The target was a restriction endonuclease type IV Mrr domain-containing protein from Streptomyces, possibly just one domain of it.

Target sequence: MQNAMIETCSELRRDVNLLRKDVHAIKATLYEAAPGTPRPELASLMPAVDVMSWKQFEQHVAQLCRRDGCTDVVVTGGKGDLGADVIALLPDGRRLVIQCKRQAAHRAVTTADMQRFIGAARPEHHADIALYAVTCRFTKSALALAARHGITVMPRELFAAWNAGARLETLLLNTAA

Starting minibinder: SEEELLEELLEIGKENGVSEEITRKLFEEAKKAVEKKGYDEETSIKAIMRRFGGNLIKYFAKQ

Folding the sequences together gives this model.
Amino acid sequence: MQNAMIETCSELRRDVNLLRKDVHAIKATLYEAAPGTPRPELASLMPAVDVMSWKQFEQHVAQLCRRDGCTDVVVTGGKGDLGADVIALLPDGRRLVIQCKRQAAHRAVTTADMQRFIGAARPEHHADIALYAVTCRFTKSALALAARHGITVMPRELFAAWNAGARLETLLLNTAA
Amino acid sequence: SEEELLEELLEIGKENGVSEEITRKLFEEAKKAVEKKGYDEETSIKAIMRRFGGNLIKYFAKQ
Repeated sequence: MQNAMIETCSELRRDVNLLRKDVHAIKATLYEAAPGTPRPELASLMPAVDVMSWKQFEQHVAQLCRRDGCTDVVVTGGKGDLGADVIALLPDGRRLVIQCKRQAAHRAVTTADMQRFIGAARPEHHADIALYAVTCRFTKSALALAARHGITVMPRELFAAWNAGARLETLLLNTAA
Repeated sequence: SEEELLEELLEIGKENGVSEEITRKLFEEAKKAVEKKGYDEETSIKAIMRRFGGNLIKYFAKQ
């Protein structure tokens, strides 16, 4: 019996089990946003995020990237940079550029906010994947603009899943071009 | 083994209330997308799994 065959089957099963866990968490947070079915364990992790300063939030996002296997993770600090807060290399070598915004859950990222990020992510930072990750929501117009320009959006519900352990690579799959 | 992957993905669909028919459709869509890339078998299996995950998440978002 070849050890390589046994290891390959074990690796596939492990990867599938990770996907299963991520899908369950993401489905739960998507349905939790609907009235009547909260998932307290996922919601209980967000209060710590909600009290972070904007600088702490950027560092937290960077830590989540590192947890999920990104390398060369840099927090730009927002100062002097053109609309990007975190830059990283995904495990597959693609360049990830992230705008982060920690705000009250009822607030929304506007079209103007999204336009600034669109102008920075690929022209200035050479993003392969441009991600807008927030603790709030997006307006309908901001979402439409993001879709037209290939910007990956992560509203509060998906961020909550990421924060709770769902892997970045899974969350990026539904928006990859 | 692509067959082993499909068996596992059918279980994930079932666990989440997705019919076998829909799960197979999402799998075939992922498989077709990956076949265009020309990857070797091991890379293809991982890519199919990843793209299936995205397709499934999109399906939930529409429900």

Nothing was measured in a lab: all structures were computed, and each effect was judged from the predicted interface.

The first mutant carried G54A, in the binder's third helix, and was predicted to diminish binding. The glycine had only grazed the target's L173 and N174. With alanine the complex could not be modelled reliably, leaving no new contacts to explain the loss. The starting sequence remained the working design.

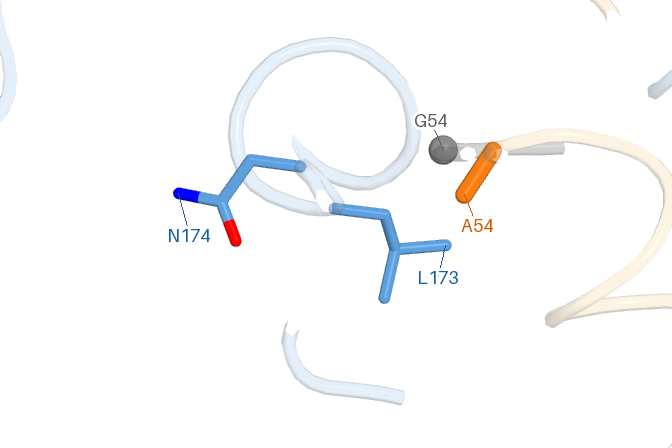
G54A beside target L173 and N174, with the old side chain in gray, the new one in orange and target residues in blue. These views use one predicted model apiece and draw its polar contacts as dashes; the description keeps to bonds found in a majority of the models.

With I12E in the first helix and R50N in the third, predicted affinity decreased sharply, and both were dropped. The binder's I12 had rested against target R20, while its R50 had formed a salt bridge with target E169 and touched L173. No dependable complex emerged. Losing either the hydrophobic side chain or the charge pair could have been responsible.

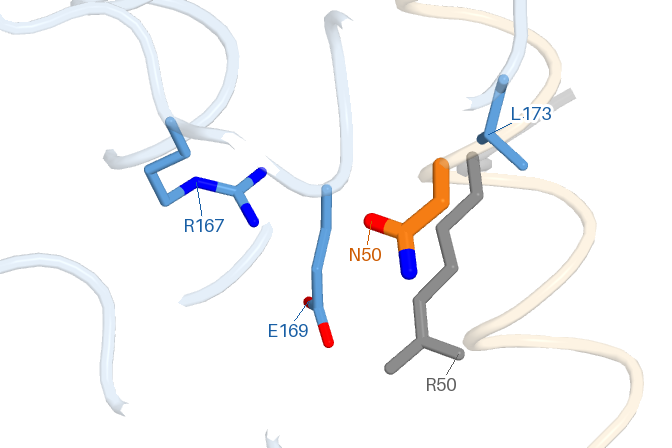
R50N with target R167, E169 and L173.

The third-helix replacements K46G, R51S and L56I were together predicted to be harmful and were not kept. Binder K46 and R51 had brushed target D15 and L173, respectively, and L56 had leaned on target V23. The mutant's placement was uncertain. All three new residues favor a helix less than the old ones, which may have contributed.

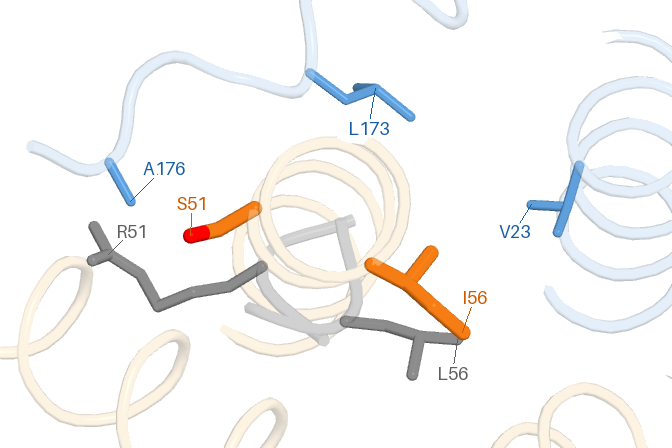
L56I and R51S with target V23, L173 and A176.

E4W, near the start of the first helix, was predicted to boost binding. The glutamate had hardly reached target C9, whereas the tryptophan lay across target L12 and V16. Covering these hydrophobic helix residues with a broad ring apparently outweighed the loss of the salt bridge between binder R50 and target E169. This mutant became the working design.

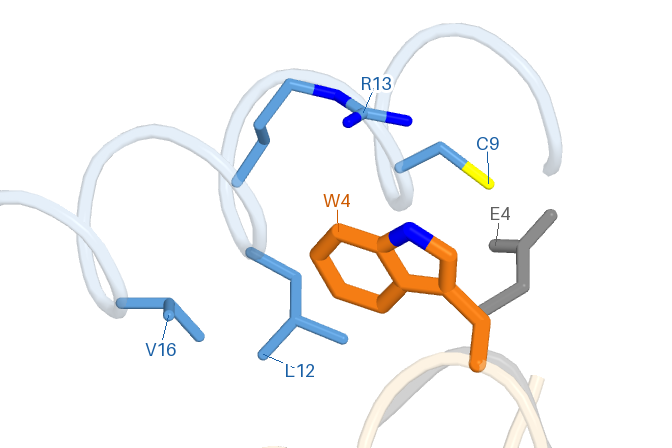
E4W with target C9, L12, R13 and V16.

Predicted affinity decreased with K46H. In the working design, this third-helix lysine formed a salt bridge with target E11; the histidine touched target L12 instead. A shorter, mostly uncharged side chain was probably a poor partner for the glutamate, and the lysine stayed.

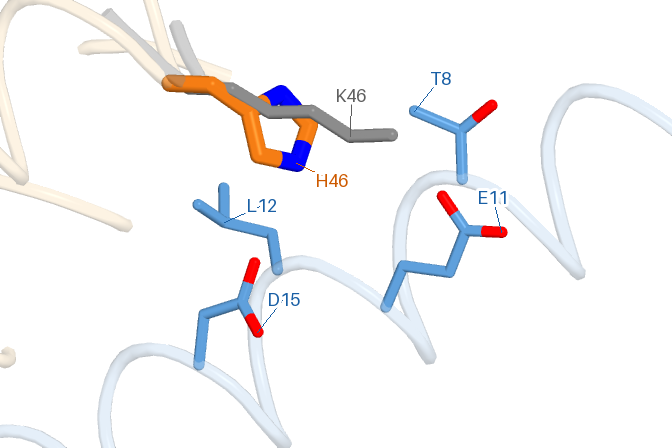
K46H with target T8, E11, L12 and D15.

A61M, near the binder's C-terminus, was predicted to be helpful and was carried forward. Alanine had scarcely reached target L30, but methionine contacted both L30 and L158, suggesting that its length and flexibility suited this hydrophobic patch. Nearby contacts also shifted: binder R50 moved from target L173 to E169, I57 moved from target T170 to L173, and R51 replaced K58 against target N174.

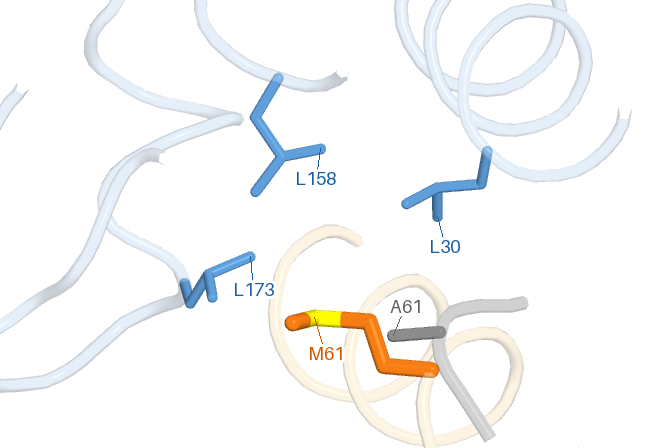
A61M with target L30, L158 and L173.

G54W was predicted to diminish binding greatly and was discarded. Where the binder's glycine had sat lightly against target L173 and N174, tryptophan gave no trustworthy arrangement of the two chains. There was probably too little room beside this target loop for so large a ring.

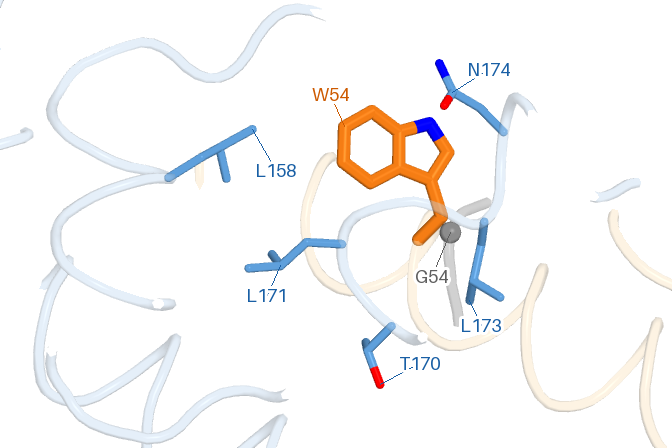
G54W with target L158, T170, L171, L173 and N174.

The mutant combining I12F and R51L suffered a large decrease in predicted affinity and was set aside. Phenylalanine kept the isoleucine's contacts with target L19 and R20 and added V23, while leucine gave up the arginine's contacts with target N174 and A177. Despite some gains elsewhere, binder W4, E8 and M49 all lost touch with target V16. The ring may have wedged the helices away from that residue, though the two replacements were not separated.

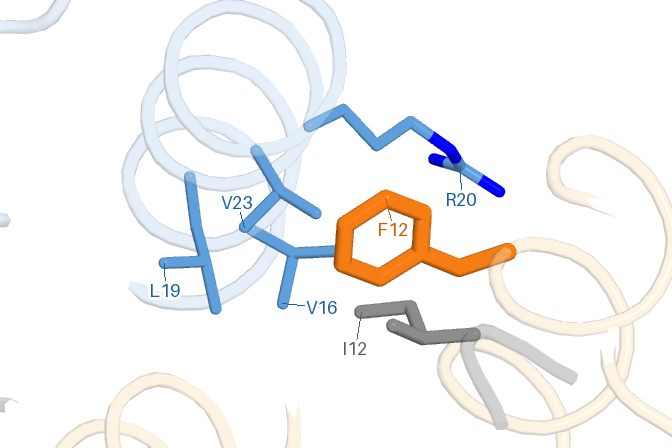
I12F with target V16, L19, R20 and V23.

R51N was predicted to be harmless, with no clear gain, so the working design kept its arginine. That side chain had reached from the third helix to target N174 and A177, whereas asparagine only skimmed N174. These contacts with the target's tail seemed to count for little in this design.

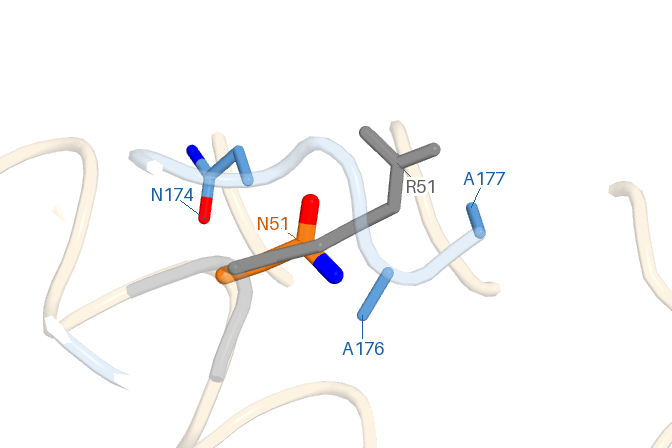
R51N with target N174, A176 and A177.

K37Y, in the second helix, together with R50I was predicted to be very harmful, and neither was retained. Binder K37 had touched target A177, and R50 had lain against target E169. The mutant could not be positioned with confidence. Removing a positive charge beside that glutamate was a plausible cause, but the tyrosine could also have mattered.

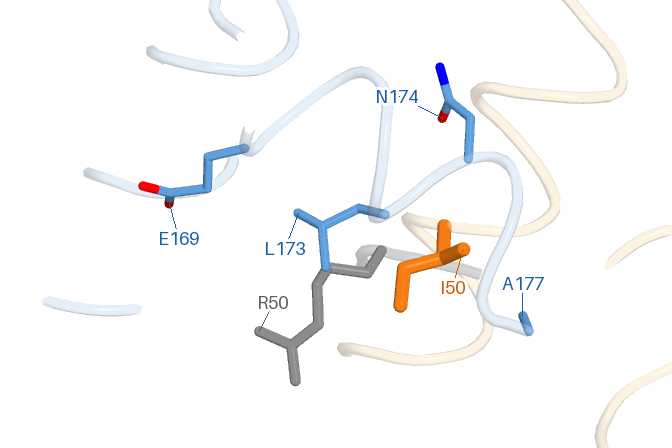
R50I with target E169, L173, N174 and A177.

The first-helix replacement E15K was predicted to diminish binding. The glutamate had lain along target R20 and formed a salt bridge with it; lysine made no lasting contact with the target. The reversal presumably turned attraction into repulsion, which a new contact between binder I57 and target T170 did not offset. The glutamate was kept.

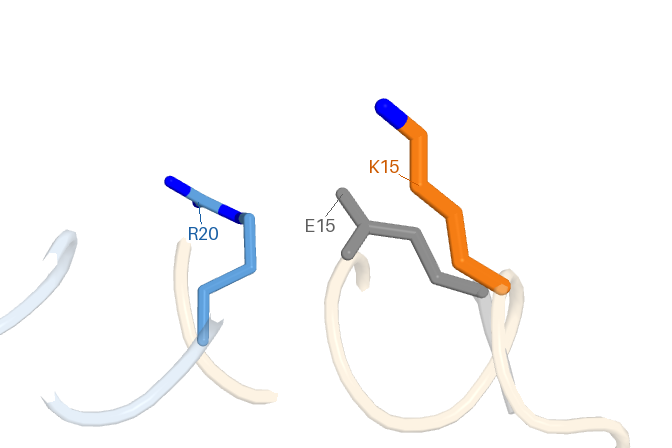
E15K with target R20.

Predicted affinity decreased steeply when K37L, I45V and G54M were combined, leaving the working design unchanged. The original residues had met target A177, L12 and the L173–N174 loop, respectively, and the mutant yielded no credible complex. Crowding by methionine would agree with the G54W result, although the other replacements may have shared the blame.

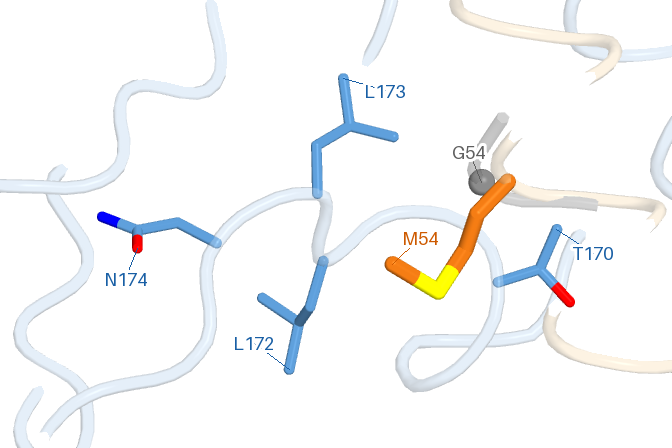
G54M with target T170, L172, L173 and N174.

With I45E and F60M, both in the third helix, predicted affinity increased, and both entered the working design. Glutamate touched target L12 just as isoleucine had, so its contacts offered no explanation. Methionine preserved the phenylalanine's contacts with target V23 and K27 and extended to L30. A flexible chain may have followed this surface better than a rigid ring, but neither replacement was tested alone.

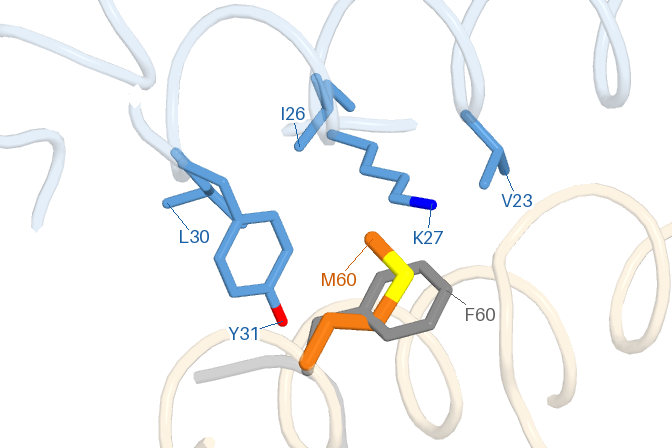
F60M with target V23, I26, K27, L30 and Y31.

A mutant with I22V, M49N and K62Q was predicted to be about neutral and was not adopted. Binder positions 22, in the second helix, and 62, at the end of the third, stayed clear of the target before and after. Binder M49 had covered target D15 and V16; asparagine still touched V16 and hydrogen-bonded to the backbone of D15, perhaps making up for the lost hydrophobic surface.

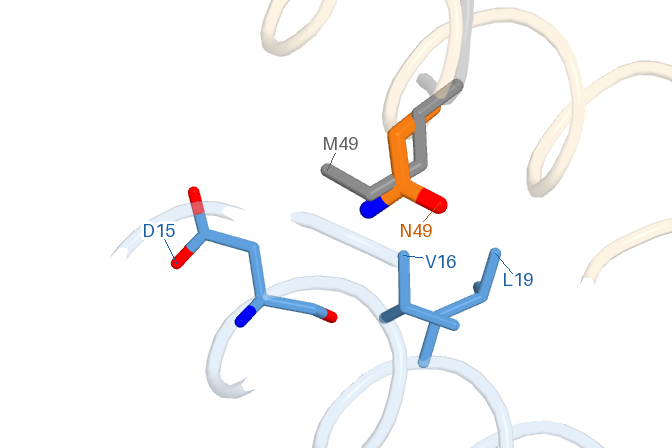
M49N with target D15, V16 and L19.

G54A, now made on the updated working design, was predicted to be harmful and was left out. Alanine pressed against target L173, which glycine had only brushed. Binder E15 and N16 gained contacts with target R20 and V23, respectively, and binder E42 gained a hydrogen bond to target T8. These added contacts did not account for the decline.

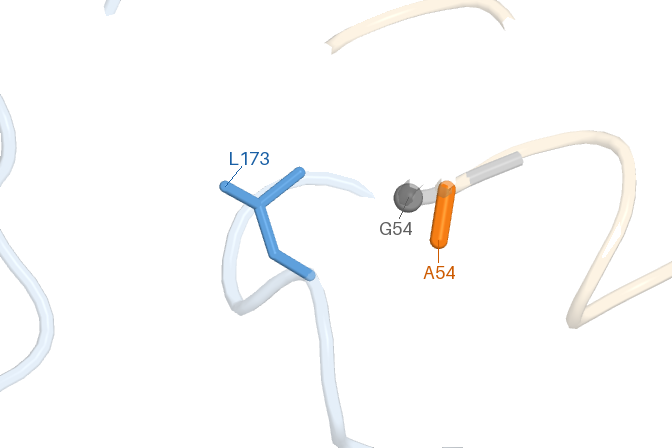
G54A with target L173.

The combination of I12L, T23S and G54A was predicted to boost binding and became the working design. In the first helix, isoleucine had touched only target R20, whereas leucine spanned L19, R20 and V23. Binder position 23, in the second helix, remained off the interface, and A54 again met target L173. Binder R51 gained a contact with target A176 and a hydrogen bond to the backbone of A177, while I57 took over target V23 from L56.

Since G54A alone had lowered predicted affinity in the same background, the gain presumably depended on one or both of its companions. Leucine's fit along the target helix was an appealing explanation, but it was not isolated.

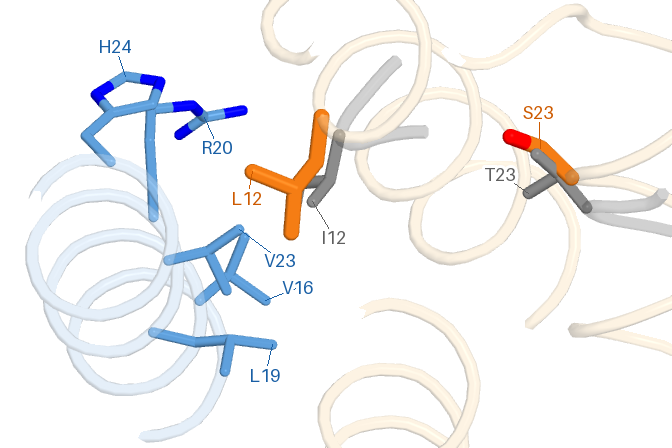
I12L and T23S with target V16, L19, R20, V23 and H24.

N16Y, at the end of the first helix, was predicted to be severely harmful and was rejected. The asparagine had rested against target K27, and with tyrosine no reliable binding arrangement was found. The site probably needed a compact residue, and a large ring may have crowded the target helix.

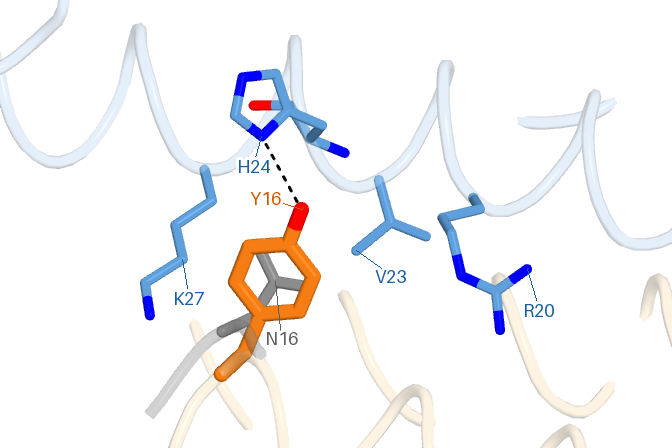
N16Y with target R20, V23, H24 and K27.

E8F with E42D produced a large decrease in predicted affinity, so neither was kept. In the first helix, phenylalanine traded a salt bridge with target R20 for contacts with target C9, L12, R13 and V16. In the third, aspartate lost the glutamate's contact with target T8, though it also escaped the like charge of target E11. Binder L5 gained target L12, but W4 lost target L12 and R13, and binder L12 lost target V23. The new ring may have competed with the tryptophan while costing a useful charge pair, although the aspartate's share was unknown.

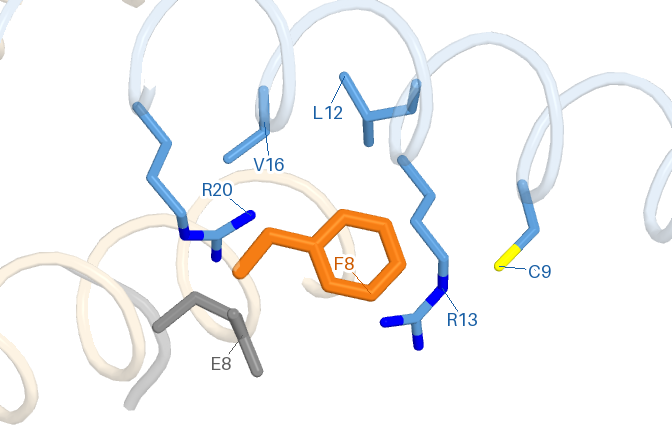
E8F with target C9, L12, R13, V16 and R20.

The best design overall carried E4W, I12L, T23S, I45E, G54A, F60M and A61M. Its interface was modelled with confidence, and its predicted affinity was far higher than at the start.

Final sequence: SEEWLLEELLELGKENGVSEEISRKLFEEAKKAVEKKGYDEETSEKAIMRRFGANLIKYMMKQ

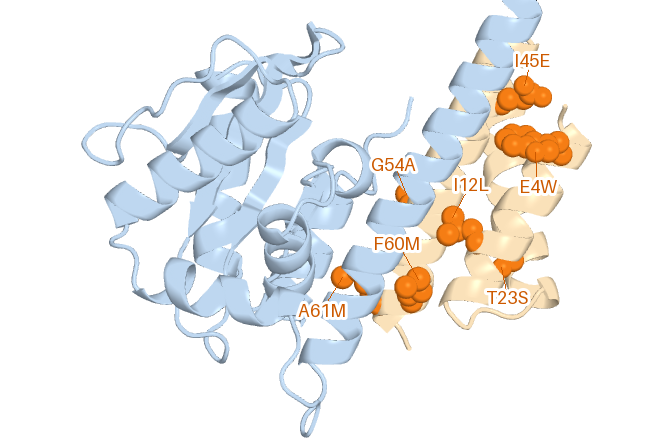
The final complex, with the target in pale blue, the binder in pale orange and side chains that differ from the start as orange spheres.

For this target, the predictions favored hydrophobic coverage along the helix from L12 to L30, supplied by the binder's first and third helices. At one end, tryptophan at binder position 4 covered target L12 and V16. At the other, methionine at 61 reached target L30 and L158. Between them, the best design used aliphatic residues at 12, 57 and 60, which converged on target V23.

The predictions also favored complementary charges around that strip, most clearly glutamate at binder position 15 facing target R20 and lysine at 46 facing target E11. Glutamate at 8, paired with target R20, and arginine at 50, near target E169, looked worth keeping, though they were only changed alongside other residues. Binder positions 49 and 51 appeared more forgiving, each accepting asparagine.

The main things the predictions argued against were breaking those charge pairs and adding bulk in tight places. Aromatic rings were strongly disfavored at binder positions 16 and 54 and featured in much poorer mutants at 8 and 12, even where the ring itself gained contacts. Position 54 was best kept small: glycine, or alanine when accompanied by I12L and T23S.